The target was a glutaredoxin domain-containing protein from Mortierellaceae.

Target sequence: MGESIKALVERLIRKTVFTFLVNDRPLCENKVMFFGKSYCPHCKNAKSVLAAKGVQYKAYEIDLEAKGAEVQDYLQQKTGLRTVPNIFINTHHLGGNSDLIVAKESGKLDKMLGTKSEL

Starting binder sequence: PSLEDPKKMIENMSIAEMEEQFDDIMAMVVALAEQQGSKKAQQAMLDEWTEHLKKVVRAKKAQ

Co-folded model of the target and the binder:
Amino acid sequence: MGESIKALVERLIRKTVFTFLVNDRPLCENKVMFFGKSYCPHCKNAKSVLAAKGVQYKAYEIDLEAKGAEVQDYLQQKTGLRTVPNIFINTHHLGGNSDLIVAKESGKLDKMLGTKSEL
Amino acid sequence: PSLEDPKKMIENMSIAEMEEQFDDIMAMVVALAEQQGSKKAQQAMLDEWTEHLKKVVRAKKAQ
């Protein structure tokens, strides 16, 4: 099992989209990959924002995973963002907690999720 | 059928086969992307393959 960290992260991000398309669940399933830490207050806030939208997301908890530190390093290299949360929707990088809040307030989040525009 | 054309290979797979082999397919795609010289070129190849996988899944679900 010689999977590189790049292969791990890229498949995590893309599997959400594949699972979404295969399952054919338009209202309750979304193509969100969430990299976080289980104890982080910003991660908890971001998860609450997603839950309030009825969004199901896949989470990778960097602090609980053996390869978590390496994943975090790759995410910084890939996106420029080392902090958590680090969120992808439909394979596109959204950003962290502040980016999520801005996207929610502007209606961009609904467009990326493929849901009705809110507010 | 050409076994030398990875994109054509996945076009011939069932959705169930793609589910079972998703990790292997992505490992292959990442390896192909790593053959590119720049970070931008690697990302572009990943994006191209992502769109191809989406297209194949949509086509199989339609027929």

All structures and outcomes here were computed rather than measured, with each effect judged by comparing how predicted interfaces scored.

## Trial 1

The first trial combined F22Y, V30D and D47A. In the binder's second helix, F22 lay against the target's R11, R14, K15 and F18, and V30 against its K6, A7 and E10. D47, in the third helix, formed a salt bridge with target R14.

The variant scored far below its parent, the starting design, and could not be placed reliably on the target. Removing a salt bridge, putting a carboxylate near target E10 and adding a hydroxyl to a packed ring were all plausible costs.

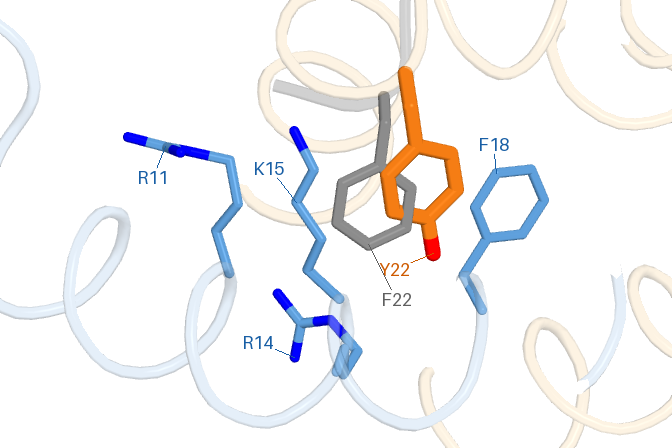
F22Y beside target R11, R14, K15 and F18, with the old side chain in gray, the new one in orange and target residues in blue. Throughout, dashed lines are the polar contacts of just the one model drawn; a bond that most other predictions lack is treated as absent in the text.

## Trial 2

Next came I15K, F22H and K39E. Binder I15 touched target V22, F22 sat among the target's R11, R14, K15 and F18, and K39 only grazed target Q77.

This design scored below the parent, with its position on the target uncertain. Lysine and histidine are more polar than the residues they replaced, so poorer nonpolar packing was one possible cause.

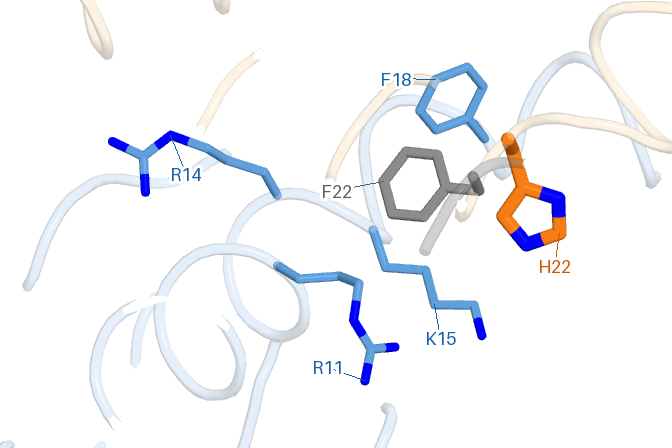
F22H with target R11, R14, K15 and F18.

## Trial 3

V30Y enlarged the binder residue facing target K6, A7 and E10, while V57A shortened one resting on target F18 and L21.

The pair scored below the parent and gave no dependable model of the complex. Tyrosine may have crowded one end of the interface, or alanine may have left a gap at the other.

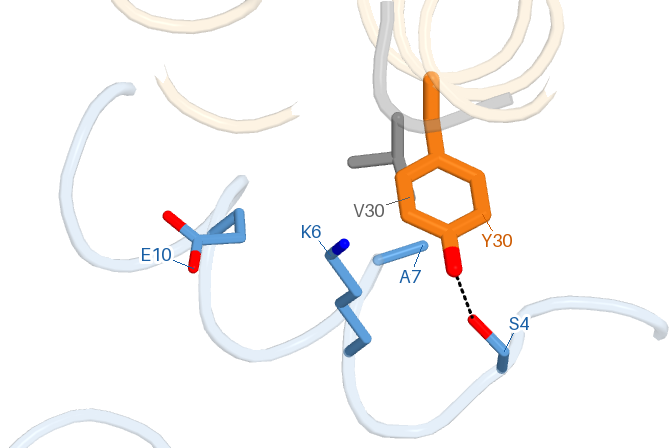
V30Y with target S4, K6, A7 and E10.

## Trial 4

E34D shortened an acidic binder side chain that touched target K6. Q43E put a charge on a third-helix residue that donated or accepted a hydrogen bond at target K78.

Together they scored above the parent and were carried forward. D34 formed a salt bridge with target K6, and E43 formed salt bridges with target R14 and K78, despite lying near the like charge of target E10. Binder K54 lost a hydrogen bond to target N90. Better pairing with the target's basic residues probably explained the gain, though neither change was tested alone.

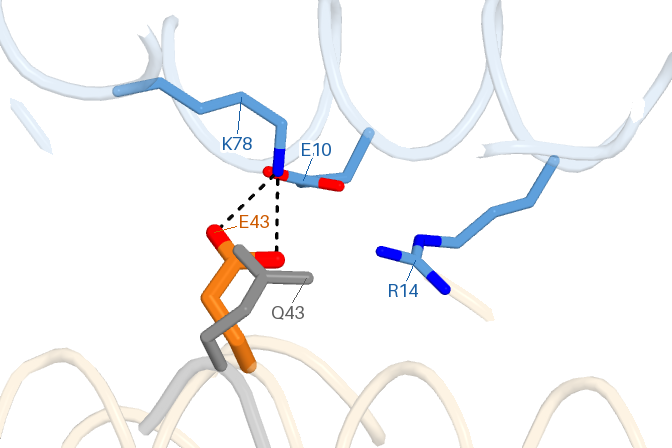
Q43E with target E10, R14 and K78.

## Trial 5

A31Y and K61Y introduced two tyrosines. Binder A31 had no lasting target contact, whereas K61, near the binder's C-terminus, hydrogen-bonded to the backbone of target L21 and V22 and paired with target D24.

The result scored far below the parent, and its docking was unreliable. Tyrosine could not supply lysine's positive charge, a likely cost, although added bulk at position 31 might also have interfered.

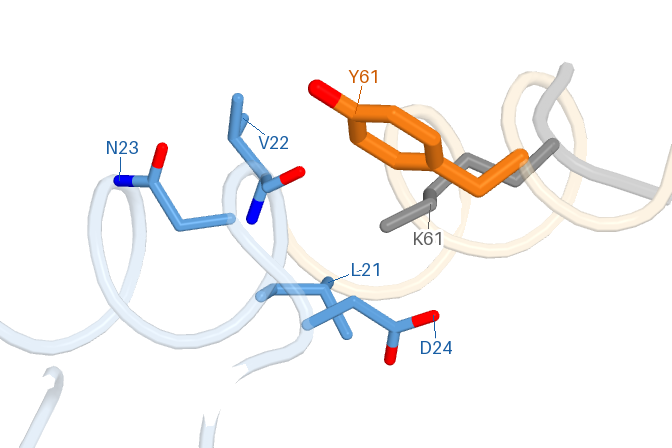
K61Y, overlaid on the parent's pose, with target L21, V22, N23 and D24.

## Trial 6

F22L replaced the binder ring lying against target R11, K15 and F18. E43Q restored the original glutamine where glutamate had been bridging to target R14 and K78.

The design scored far below the parent, with no trustworthy placement. Leucine kept the hydrophobic character but lacked the broad, flat face of phenylalanine, and glutamine could not form salt bridges. Either loss could have mattered.

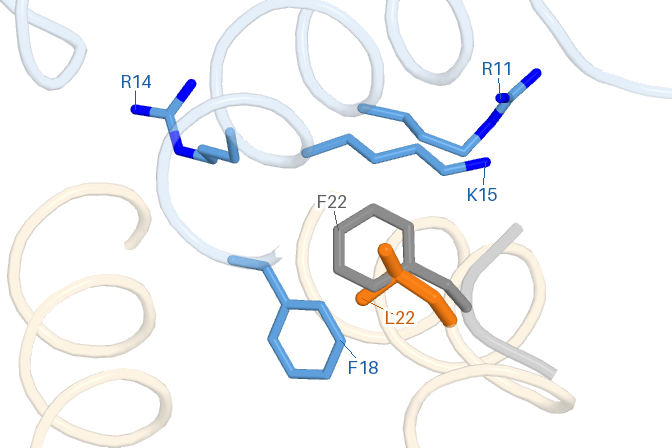
F22L with target R11, R14, K15 and F18.

## Trial 7

Two changes were made in the binder's second helix, D24A and A27L. Its D24 made no persistent target contact, and A27 just brushed target A7.

This variant scored above the parent and took its place. L27 reached target E3, while A24 stayed clear of the target. Binder L53 also met target F18 and K54 regained its bond to target N90, although E43 lost its bridge to target R14. Leucine may have filled spare room at the interface edge, and alanine, which favors helices more than aspartate does, may have steadied the binder.

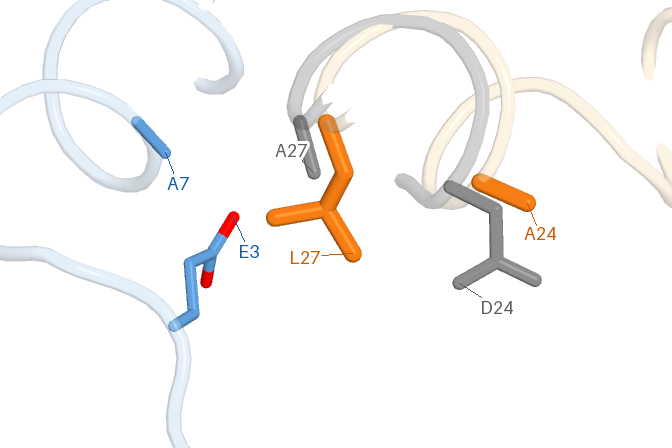
A27L and D24A, with target E3 and A7.

## Trial 8

F22Y and K61R were both chemically conservative. Binder F22 contacted target R11, R14, K15 and F18, while K61 bonded to the backbone of target L21, V22 and N23 and formed a salt bridge with target D24.

The combination scored far below the parent. Y22 hydrogen-bonded to the backbone of target R11 and K15 but no longer lay against R14. R61 kept a backbone bond only to target V22 and touched D24 without a salt bridge. The new hydroxyl bonds apparently did not make up for the altered fit at these sites.

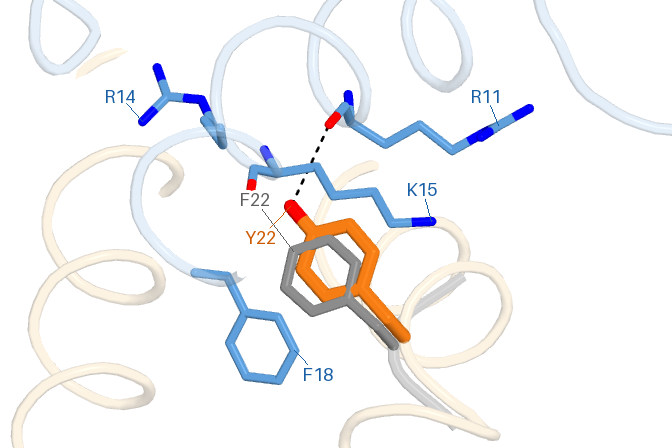
F22Y with target R11, R14, K15 and F18.

## Trial 9

This trial joined M18L, F22Q and K54Q. Binder M18 and F22 both touched target F18, with F22 also meeting R11, R14 and K15. Binder K54 lay along target V17 and L21 and hydrogen-bonded to N90.

It scored far below the parent, and no clear binding arrangement emerged. Swapping an aromatic ring for a polar amide plausibly disrupted packing around target F18, but the other changes could have contributed.

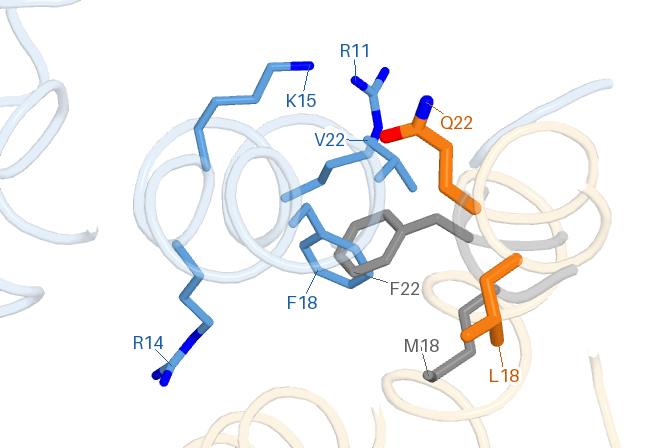
F22Q and M18L with target R11, R14, K15, F18 and V22.

## Trial 10

D23E, Q36E and K54E each installed a glutamate. Binder D23 formed salt bridges with target R11 and K15, Q36 sat in a loop without regular target contact, and K54 touched target V17, L21 and N90.

The trio scored above the parent and became the new parent. E23 gave up the salt bridges and rested against target R11 and the like-charged E3. E36 remained free, and E54 touched only target L21. Nearby, binder T50 gained contact with target V17, and the L46 backbone bonded to target R14. These contacts did not readily explain the gain. A more negative binder may simply have suited a surface rich in lysine and arginine.

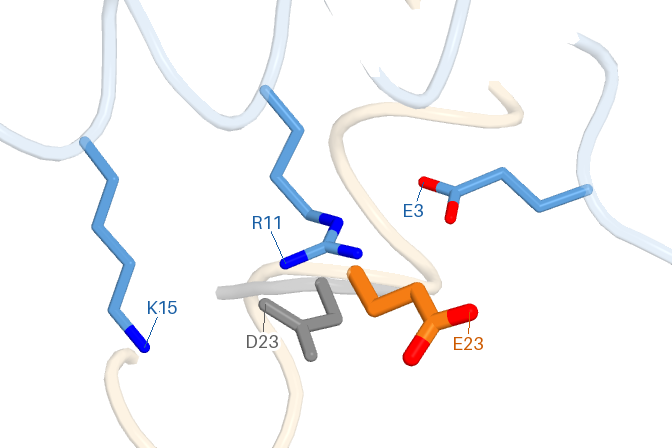
D23E with target E3, R11 and K15.

## Trial 11

F22N was paired with L46R. Binder F22 leaned on target R11, K15 and F18, while L46 lay against target E10 and R14 and bonded to R14 through its backbone.

Scoring far below the parent, the variant had no convincing position on the target. Asparagine offered little nonpolar surface, and an arginine at position 46 may have been repelled by target R14.

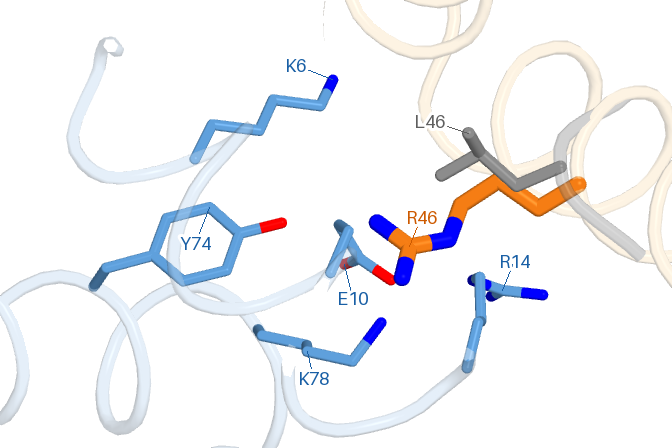
L46R, overlaid on the parent's pose, with target K6, E10, R14, Y74 and K78.

## Trial 12

I15L and E19V altered the start of the binder's second helix, where I15 contacted target V22 and E19 contacted target F18.

These changes scored far below the parent. L15 scarcely reached target V22, while V19 touched both F18 and V22. Farther away, binder F22, M26 and T50 gained packing with target R14, but E23, M26 and K39 lost it with target E3, E10 and K78, respectively. The helices may have shifted unfavorably, though the contacts alone did not account for so large a drop.

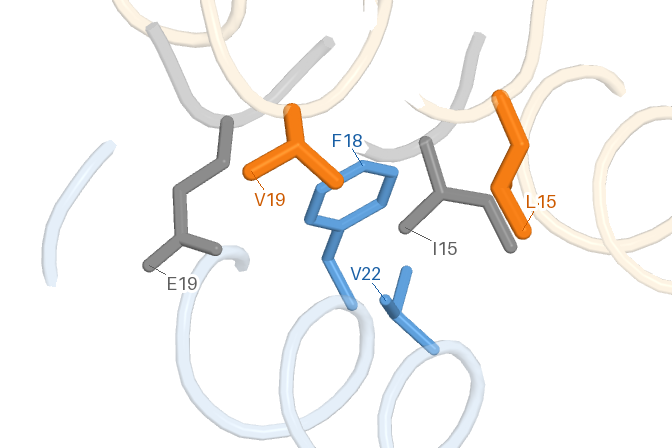
E19V and I15L with target F18 and V22.

## Trial 13

F22A removed the binder ring that met target R11, K15 and F18. D34E lengthened the residue paired with target K6, returning it to its starting identity.

The variant scored far below the parent and could not be docked with confidence. Alanine probably left a hollow in the middle of the interface, and glutamate at position 34 had lacked the salt bridge in the starting design.

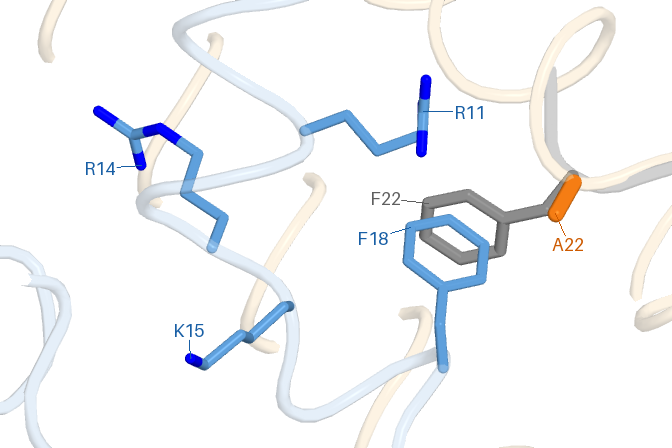
F22A with target R11, R14, K15 and F18.

## Trial 14

D47K and K61T changed two charged residues in the binder's third helix. D47 paired with target R14, while K61 paired with target D24 and bonded to the backbone of target L21.

Their combination scored far below the parent. K47 made no stable target contact, and T61 only skimmed target L21. The bond between the binder's L46 backbone and target R14 also disappeared. Losing complementary charges at both sites was the likely cause.

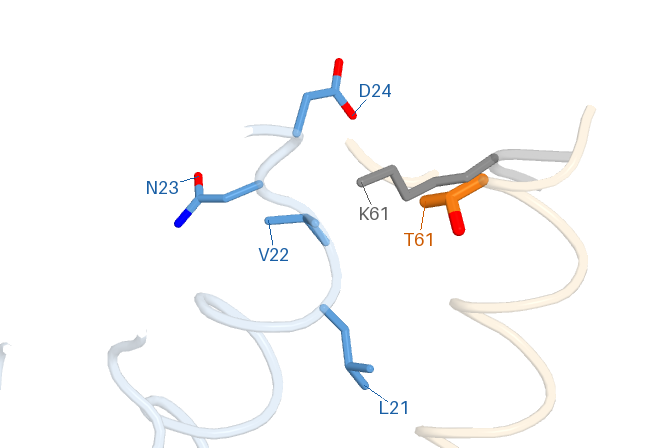
K61T with target L21, V22, N23 and D24.

## Trial 15

I15W enlarged the binder residue touching target V22, and F22L shrank the one against target R11, K15 and F18.

Here the design scored far below the parent, leaving its placement unresolved. F22L had also accompanied a large drop in trial 6, which suggested that leucine fitted poorly, although tryptophan could have added crowding.

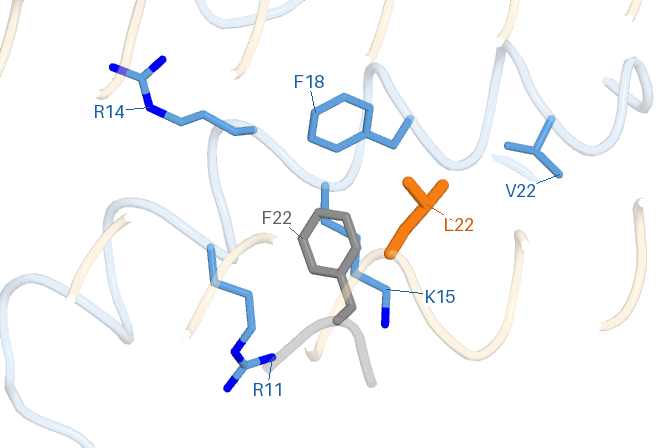
F22L with target R11, R14, K15, F18 and V22.

## Trial 16

L27K placed a positive charge on the binder residue touching target E3. E54I made the residue against target L21 hydrophobic.

The pair scored below the parent. K27 still touched target E3 but formed no salt bridge. I54 reached target V17 as well as L21, yet binder T50, L53 and R58 lost their packing with target V17, F18 and L21, respectively. Isoleucine may have displaced its neighbors, and both changes made the binder less negative.

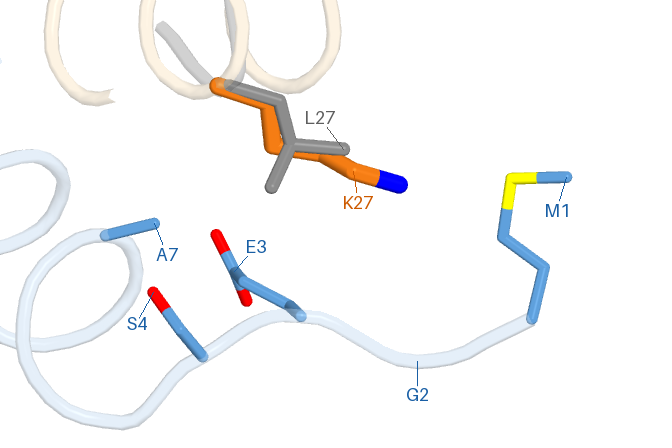
L27K with target M1, G2, E3, S4 and A7.

## Trial 17

F22W and L53V changed binder residues that both touched target F18, with F22 also contacting R11 and K15.

The design scored far below the parent. W22 hydrogen-bonded to the backbone of target R11 and lay against R14 and K15, but lost contact with F18. V53 still reached target F18. The larger ring seemed unable to sit as phenylalanine had, though the smaller valine may have shared the cost.

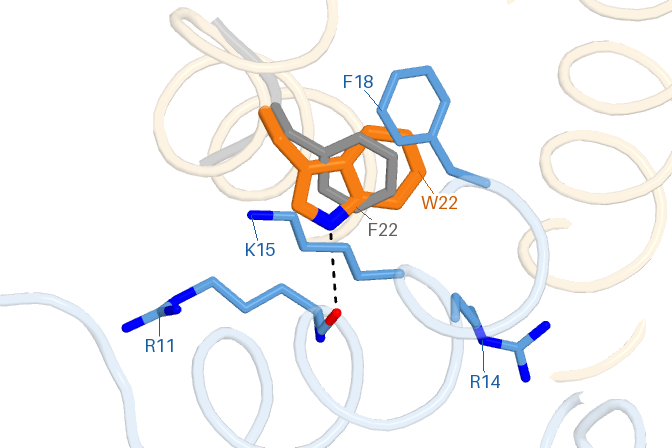
F22W with target R11, R14, K15 and F18.

## What the target wants

The best design came from trial 10 and scored far above the start, with a confidently predicted interface. It carried D23E, D24A, A27L, E34D, Q36E, Q43E and K54E.

Final binder sequence: PSLEDPKKMIENMSIAEMEEQFEAIMLMVVALADQEGSKKAQEAMLDEWTEHLEKVVRAKKAQ

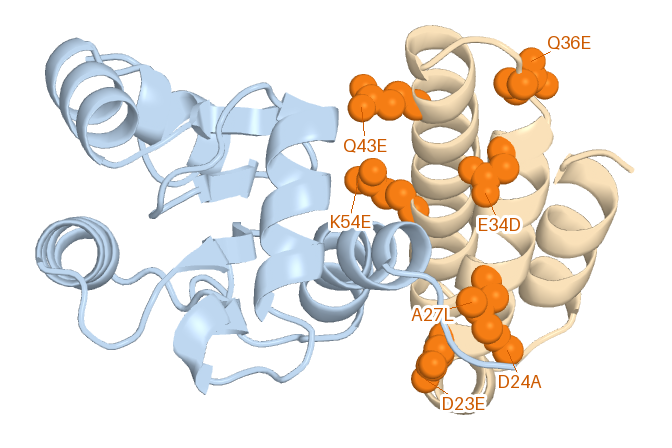
The final complex, with the target in pale blue, the binder in pale orange and side chains that differ from the start as orange spheres.

The predictions favored a nonpolar center, with binder F22 against target R11, K15 and F18. Every variant that replaced it, whether with a smaller, more polar or larger residue, scored below its parent, although each carried other changes too. Binder I15, M18, L53 and V57 covered the target's F18, L21 and V22 patch, while M26, L27, V30 and L46 extended the packing toward target E3, A7 and E10.

Around that center, the predictions favored matched charges: binder D34 for target K6, E43 for K78, D47 for R14, and K61 for target D24 and the nearby backbone. Glutamates at binder positions 23, 36 and 54 were favored as a group, for less clear reasons.

On this combined evidence, the changes to avoid were replacing binder F22 or K61, placing positive charges near target R14, and putting bulky or charged residues at binder position 30. An added hydrogen bond or hydrophobic contact did not by itself ensure stronger predicted binding.